The target was an MPN domain-containing protein from Paenibacillus: MTAFQGNLQPIKLNASVQQALGKHMLTCYPHEACGVLLGAAAAGGMRIDRYLPMRNVAPDPLHAFVPDPQEWVAALYLKPAPVGIFHSHPHTAPWPSSADIRGLSSLGAEFQVYLIGSPGLSSSAPRLNGFLIGRHLDANGKPSCTLLQSTLTLC

The starting design was a 91-residue minibinder: MTDDDEEDAEIIAALRGRPPAYLSAWIDALAAVIAELDPEEEAEIFRSLSSVRDALVAVRDGRTPEIRLDSRLERRLFRTIAFPFGQLLPN

The predicted pose of the binder on its target:
């Protein structure tokens, strides 16, 4: 008997994290901002308590992000370890591109949350979308990753 | 069973496709973090990062790396280095 279950955990973001993400996006503009998210599973979803901004050292930071390797290595040894990643789209909607999906293979299984933002420019408010990282086997039995949009709740 | 042999081969192939300067940047980053560790009080982390660094040196130098994907930390580092997030992967 195959049971149907379609529950996605909401992502809970406190005001200080939202403010830090917004500030970092504006500071990096027109380059992509990136960093990692600290938090934990809690009743009712995944709680994000802190954002650690990182330098973007991509060769083309207008269109890609690569977190600084030293900052990345140091973050992986934090206790507790990061549970999510963030990057910005400086000029487009905060929706995952094909490149973002292909890049999910860079992340270990402990990464569960993916936030994508667009900076608030002029009178426009910043935009933020939250995704859970889904890990599956494809038709050939090989690992595959997707982003599944979830509810983003501001606390 | 597990897909560990296939994942190892995929990681090694991806690492071999990275430019030597890219690998050197990661080697330098690992060395900087390792230099701040106490090798006795933080021995597990020290050995883990040293193992990843040595494997990257082997790849850059055209040698066969010894990659042990049993460690969750080493697996995370190797995957990040082999498949840079936020970039298109080579075809």
């Amino acid at each position: 008997m195959t049971a149907f279950q379609g529950n996605l955990q909401p992502i809970k973001l406190n005001a200080s994290v939202q403010q830090a993400l917004g500030k970092h996006m504006l500071t990096c503009y027109p380059h992509e901002a990136c960093g990692v998210l600290l938090g934990a599973a809690a009743a009712g979803g995944m709680r994000i308590d802190r954002y650690l901004p990182m330098r973007n050292v991509a060769p083309d930071p207008l269109h890609a992000f690569v977190p600084d390797p030293q900052e990345w290595v140091a973050a992986l040894y934090l206790k507790p370890a990061p549970v999510g990643i963030f990057h910005s789209h400086p000029h487009t909607a905060p929706w995952p591109s094909s490149a973002d999906i292909r890049g999910l293979s860079s992340l270990g299984a402990e990464f569960q949350v993916y936030l994508i933002g667009s900076p608030g420019l002029s009178s426009s408010a910043p935009r933020l979308n939250g995704f859970l990282i889904g890990r599956h086997l494809d038709a050939n039995g090989k690992p595959s990753c997707t982003l599944l949009q979830s509810t983003l709740t501001l606390c | 069973m597990t897909d560990d042999d296939e994942e190892d081969a995929e990681i090694i192939a991806a690492l071999r496709g990275r430019p030597p300067a890219y690998l050197s940047a990661w080697i330098d980053a690992l060395a900087a973090v390792i230099a701040e560790l106490d090798p006795e009080e933080e021995a597990e982390i020290f050995r883990s990062l040293s193992s990843v660094r040595d494997a990257l040196v082997a790849v850059r130098d055209g040698r066969t790396p010894e990659i042990r994907l049993d460690s969750r930390l080493e697996r995370r580092l190797f995957r990040t280095i082999a498949f840079p997030f936020g970039q298109l992967l080579p075809n």

The site centred on a target helix bearing Pro69, Trp72, Val73 and Leu76, with Tyr77 just beyond it. Binder helices 2, 3 and 4 gathered around this largely nonpolar patch, while helix 4 and the loop after it also reached the target's Ser105, Ser106 and Glu110. All structures and changes in binding were computed, not measured at the bench. Each candidate carried one substitution and was compared with the baseline, the best design up to that point.

## Candidate 1: p.Phe83Tyr

Binder Phe83, in the loop after helix 4, made a backbone hydrogen bond to target Ser106. With tyrosine there, predicted binding was improved, and the candidate became the baseline. Tyr83 only grazed Ser106, and binder Phe85 lost its contact with target Gly103, so the contacts did not explain the gain.

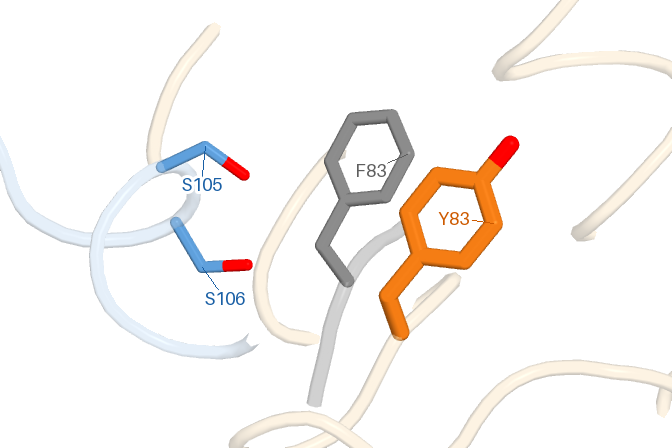
Substitution p.Phe83Tyr beside target Ser105 and Ser106, with the old side chain gray, the new one orange and target residues blue. Dashes in these pictures mark polar contacts in a single prediction; the discussion ignores those that don't recur across predictions.

## Candidate 2: p.Trp26Gln

Glutamine replaced the binder's Trp26, a helix 2 residue that lay against target Pro69, Trp72 and Val73. Predicted binding was greatly reduced, and tryptophan was retained. The candidate could not be placed reliably on the target, probably because a smaller, polar amide could not cover the nonpolar surface that the indole had buried.

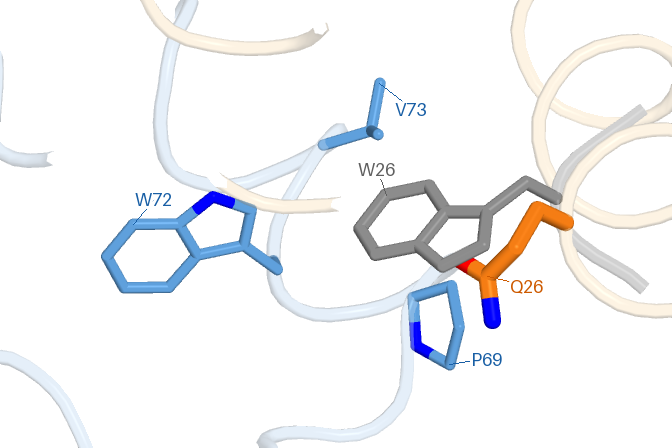
Substitution p.Trp26Gln with target Pro69, Trp72 and Val73.

## Candidate 3: p.Gln87Pro

In the binder's last loop, Gln87 brushed target Ala58, Pro59, Ala64 and Val66. The proline candidate was predicted to bind much more tightly and became the baseline.

Pro87 had no lasting target contact. Elsewhere, binder Val33 gained packing against target Tyr77 and binder Arg79 against target Leu107. Binder Thr80 formed a hydrogen bond to target Trp72, while binder Ser48 lost one to Tyr77. The benefit seemed indirect, as though removing the glutamine let the rest of the interface settle.

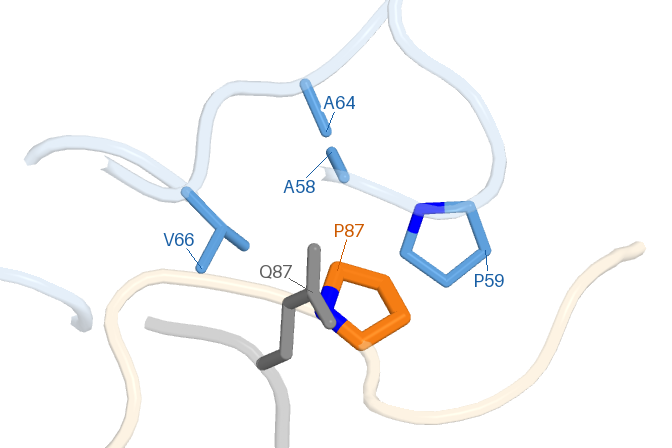
Substitution p.Gln87Pro with target Ala58, Pro59, Ala64 and Val66.

## Candidate 4: p.Trp26Ile

Isoleucine took the place of binder Trp26 over target Pro69, Trp72 and Val73. This candidate was predicted to bind far more weakly and was set aside. As with glutamine, no dependable bound arrangement emerged. Hydrophobicity alone was apparently insufficient, which suggested that the breadth of the tryptophan ring mattered.

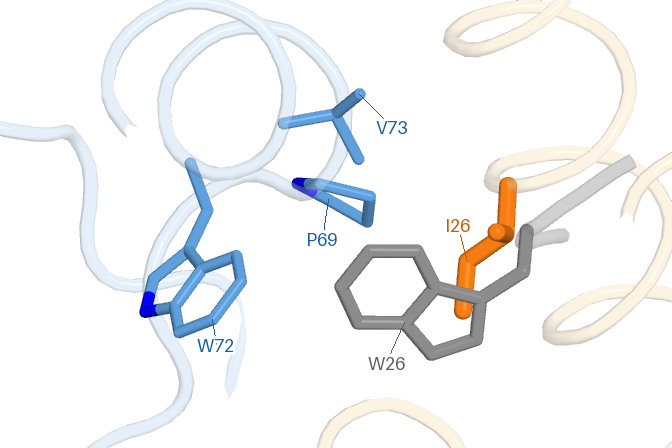
Substitution p.Trp26Ile with target Pro69, Trp72 and Val73.

## Candidate 5: p.Arg76Gln

On binder helix 4, Arg76 rested against target Glu110 and formed a salt bridge with it. Glutamine improved predicted binding and was carried forward. Gln76 packed against target Leu76 and Phe111 and hydrogen-bonded to the backbone of target Gly108. Exposed salt bridges often contribute little because water competes for both charges, so the closer fit of a shorter, neutral side chain may have been worth more.

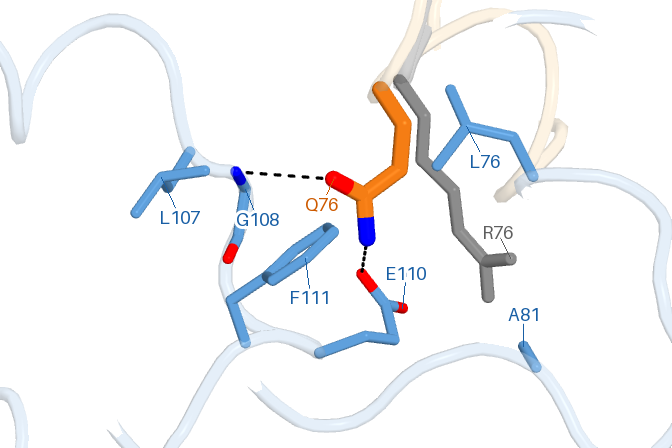
Substitution p.Arg76Gln with target Leu76, Ala81, Leu107, Gly108, Glu110 and Phe111.

## Candidate 6: p.Ala32Ser

Ala32, on binder helix 2, touched target Gln70. Serine left predicted binding essentially unchanged, and the baseline stood. Ser32 kept the same contact, and its added hydroxyl apparently found no useful partner.

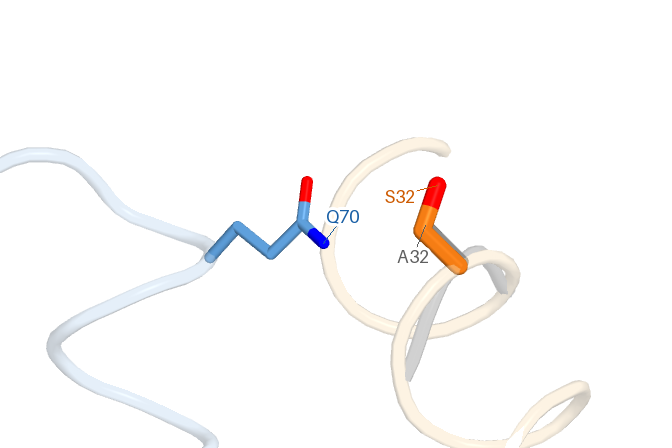
Substitution p.Ala32Ser beside target Gln70.

## Candidate 7: p.Glu10Met

Glu10, on binder helix 1, made only glancing contact with target Lys142. Predicted binding was about the same with methionine, which was not adopted. Met10 had no persistent partner on the target, consistent with a position outside the main interface.

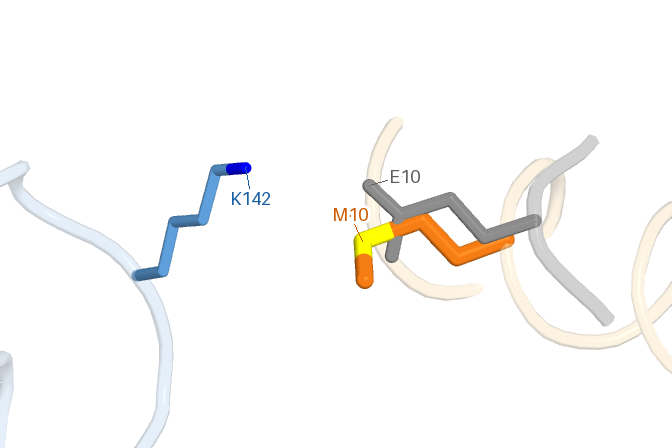
Substitution p.Glu10Met with target Lys142.

## Candidate 8: p.Val33Ile

Val33, on binder helix 2, sat among target Gln70, Val73 and Tyr77. Enlarging it to isoleucine reduced predicted binding, so valine stayed. Ile33 kept Gln70 and Val73 but lost Tyr77. Along the same helix, binder Trp26 lost target Trp72, and binder Ala29 lost target Pro69 and Gln70. Extra bulk on a stiff, beta-branched side chain may have levered the helix out of position.

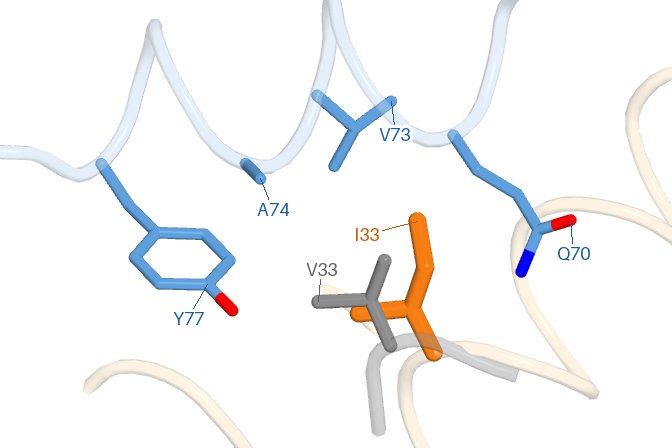
Substitution p.Val33Ile with target Gln70, Val73, Ala74 and Tyr77.

## Candidate 9: p.Arg72Glu

Arg72, on binder helix 4, hydrogen-bonded to the backbone of target Leu76 and lay against target Glu110. Reversing its charge made no appreciable difference to predicted binding, and arginine was kept. Glu72 lost the hydrogen bond but still touched Glu110, bringing like charges together. Solvent may have screened the repulsion.

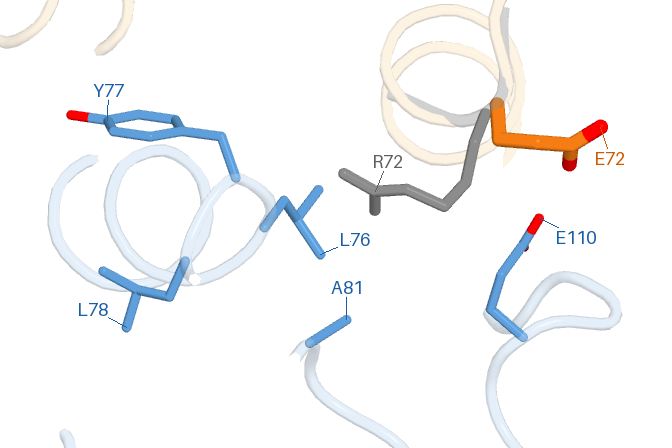
Substitution p.Arg72Glu with target Leu76, Tyr77, Leu78, Ala81 and Glu110.

## Candidate 10: p.Thr80Ile

Thr80, on binder helix 4, packed against target Trp72 and hydrogen-bonded both to that residue and to the backbone of target Ser106. With isoleucine, predicted binding was sharply reduced, and the substitution was dropped. No trustworthy complex was obtained. Isoleucine lacked the hydroxyl for those bonds, and its larger side chain probably crowded the polar groups left unpaired.

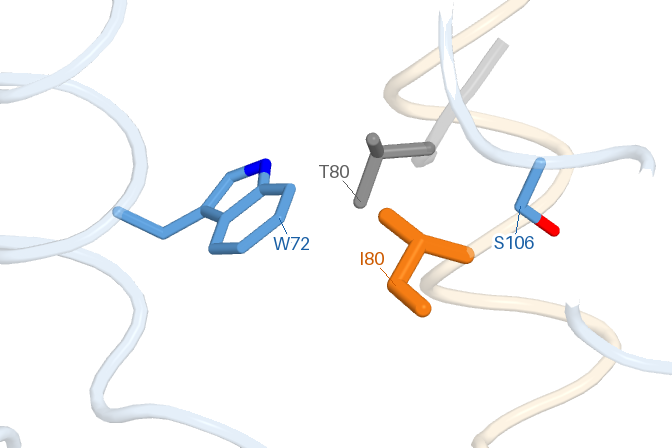
Substitution p.Thr80Ile with target Trp72 and Ser106.

## Candidate 11: p.Thr80Pro

Proline replaced the same binder threonine, the link between target Trp72 and Ser106. The candidate was predicted to bind more weakly than the baseline and was not kept, although it suffered less than the isoleucine candidate.

Pro80 still packed against Trp72 but made neither hydrogen bond. Binder Gln76 exchanged target Gly108 and Phe111 for Glu110, binder Leu73 lost target Tyr77, and binder Phe85 gained target Val66. Both substitutions at position 80 pointed to a need for the hydroxyl, with compact proline perhaps the easier to accommodate.

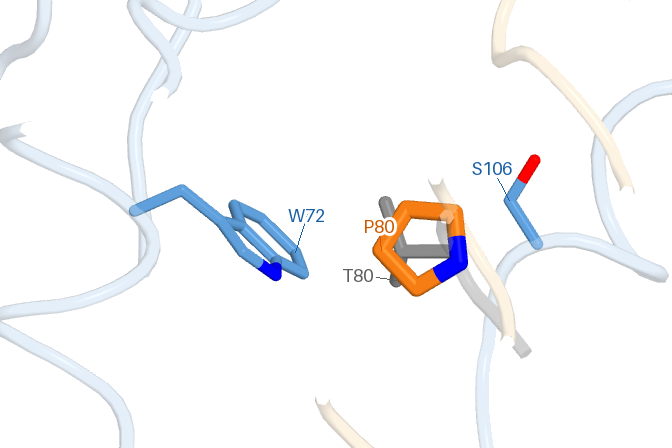
Substitution p.Thr80Pro with target Trp72 and Ser106.

## Candidate 12: p.Val33Leu

Binder Val33, in contact with target Gln70, Val73 and Tyr77, was changed to leucine. Predicted binding was effectively unchanged, and valine remained.

Leu33 touched target Gln70, Val73 and Ala74. Binder Ser48 gained packing and a hydrogen bond with target Tyr77, and binder Gln76 reached target Leu107. Meanwhile, binder Ala32, Leu37 and Leu49 lost target Gln70, Tyr77 and Val73, respectively. Gains and losses seemed to cancel. Branching farther from the backbone may have let leucine adjust where isoleucine could not.

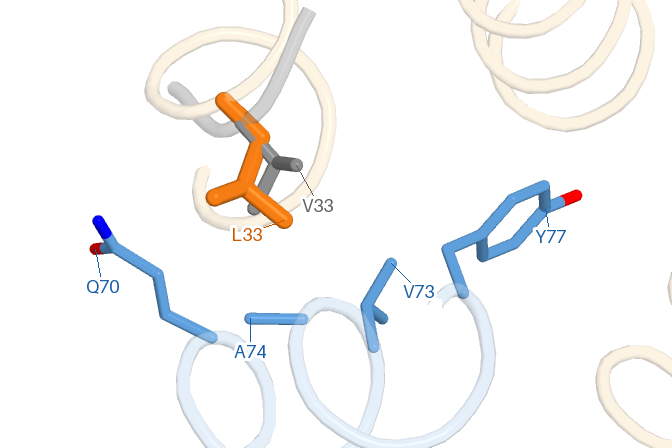
Substitution p.Val33Leu with target Gln70, Val73, Ala74 and Tyr77.

## Candidate 13: p.Pro87Phe

In the baseline, binder Pro87 just skimmed target Pro59. The phenylalanine candidate was predicted to bind about equally well, so proline was retained. Phe87 found no stable contact. The similar results for such different residues suggested that the earlier gain owed more to losing glutamine than to proline's rigidity.

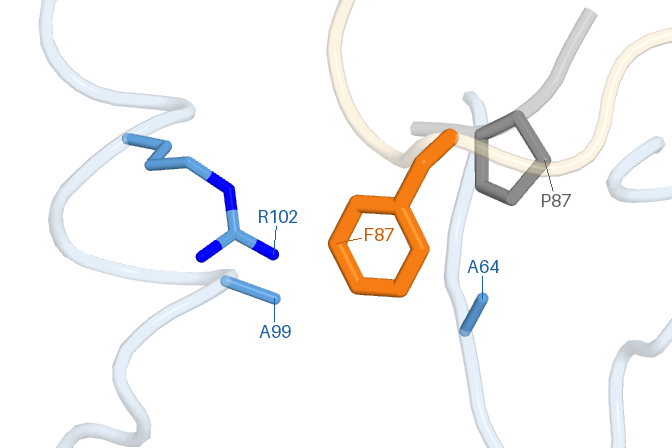
Substitution p.Pro87Phe with target Ala64, Ala99 and Arg102.

## Candidate 14: p.Leu37Val

Leu37, in the loop after binder helix 2, leaned on target Tyr77. Shortening it to valine left predicted binding much as before, and the baseline held. Val37 scarcely reached Tyr77, implying that this contact contributed little.

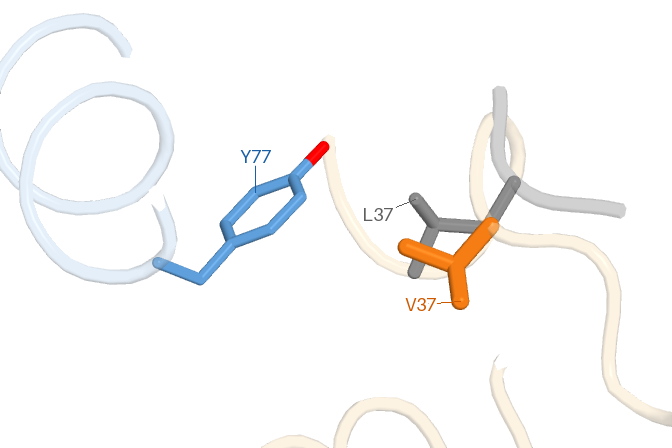
Substitution p.Leu37Val beside target Tyr77.

## Candidate 15: p.Arg16Gln

Arg16, on binder helix 1, had no regular contact with the target. Predicted binding was practically unchanged by glutamine, which was not carried forward. Gln16 was likewise unengaged, presumably too distant to matter.

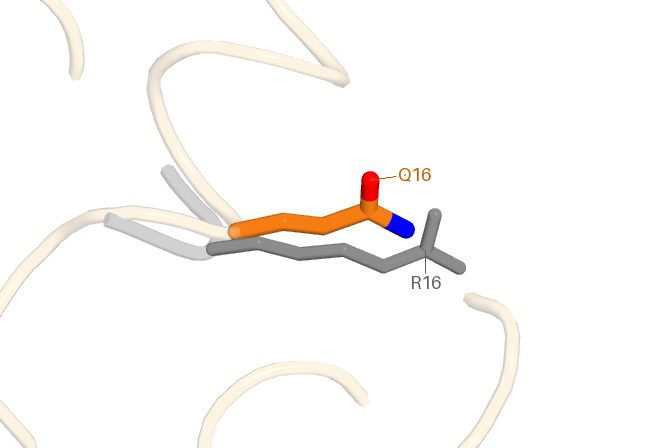
Substitution p.Arg16Gln, with no target residue near enough to be drawn.

## Candidate 16: p.Phe85Gln

Phe85, in the binder's last loop, nestled among target Phe65, Pro67, Trp72, Ile85, Ser106 and Leu107, and its backbone hydrogen-bonded to Ser106. Glutamine greatly reduced predicted binding and was rejected. Gln85 packed only against target Phe65 and Gly103, and binder Arg79 lost its packing with target Ser105 and Leu107. This mostly hydrophobic pocket probably required a large nonpolar group, which may also have steadied the neighbouring contacts.

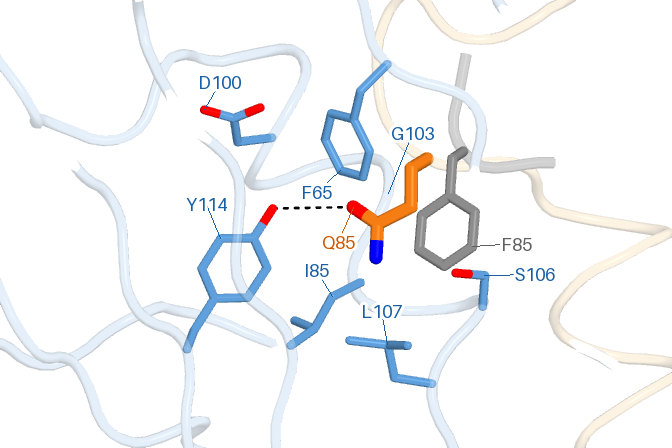
Substitution p.Phe85Gln with target Phe65, Ile85, Asp100, Gly103, Ser106, Leu107 and Tyr114.

## Candidate 17: p.Leu77Pro

Leu77, within binder helix 4, lay against target Val73 and Leu76. The proline candidate was predicted to bind much more weakly, and leucine stayed. Its placement on the target was too uncertain to assign contacts. Proline shortened the nonpolar side chain and removed a backbone hydrogen-bond donor, probably distorting the helix that carried binder Gln76 and Thr80.

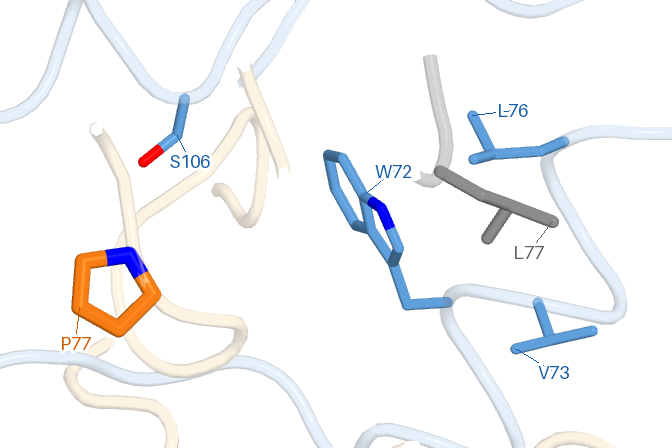
Substitution p.Leu77Pro, laid onto the baseline's pose, with target Trp72, Val73, Leu76 and Ser106.

## Candidate 18: p.Ala25Ile

Ala25, on binder helix 2, made no consistent target contact. Predicted binding was improved by isoleucine, which entered the baseline. Ile25 reached target Pro69, while binder Val33, Gln76 and Leu88 gained contacts with target Ala74, Leu107 and Val66, respectively. The longer side chain probably extended the hydrophobic patch beside binder Trp26.

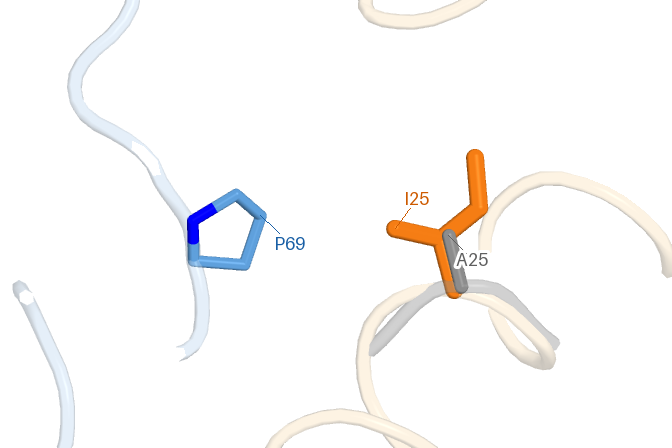
Substitution p.Ala25Ile beside target Pro69.

## The resulting design

Candidate 18 was the best overall, carrying p.Ala25Ile + p.Arg76Gln + p.Phe83Tyr + p.Gln87Pro. Its interface was modelled with confidence, and it was predicted to bind far more tightly than the starting design.

Its sequence was: MTDDDEEDAEIIAALRGRPPAYLSIWIDALAAVIAELDPEEEAEIFRSLSSVRDALVAVRDGRTPEIRLDSRLERQLFRTIAYPFGPLLPN

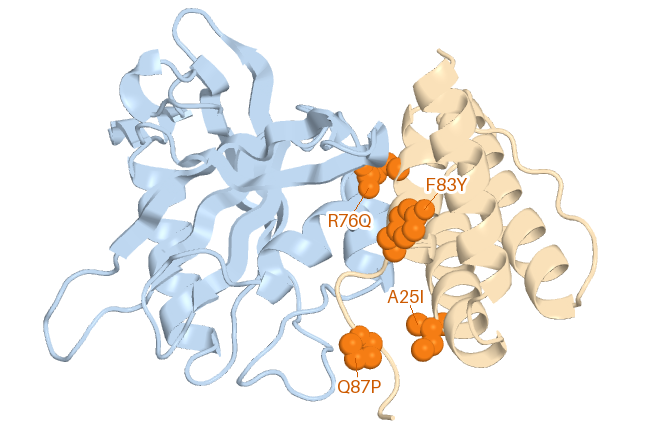
The whole final complex, with the target pale blue, the binder pale orange and the side chains that differ from the start as orange spheres.

## What the predictions favored

The predictions favored a binder with two aromatic anchors: Trp26 over target Pro69, Trp72 and Val73, and Phe85 in the pocket around target Phe65, Trp72 and Leu107. On binder helix 4, they favored a helix-compatible leucine at 77, threonine's small hydroxyl-bearing side chain at 80, and a neutral glutamine at 76 able to bond to the target backbone.

Around this core, the preferred binder residues were isoleucine at 25, valine or leucine at 33, tyrosine at 83, and proline or phenylalanine rather than glutamine at 87. Binder positions 10, 16, 32, 37 and 72 were indifferent to the single substitution tried at each. On these predictions, the changes to avoid were smaller or polar residues at the anchors, loss of the hydroxyl at 80, proline at 77 and isoleucine at 33.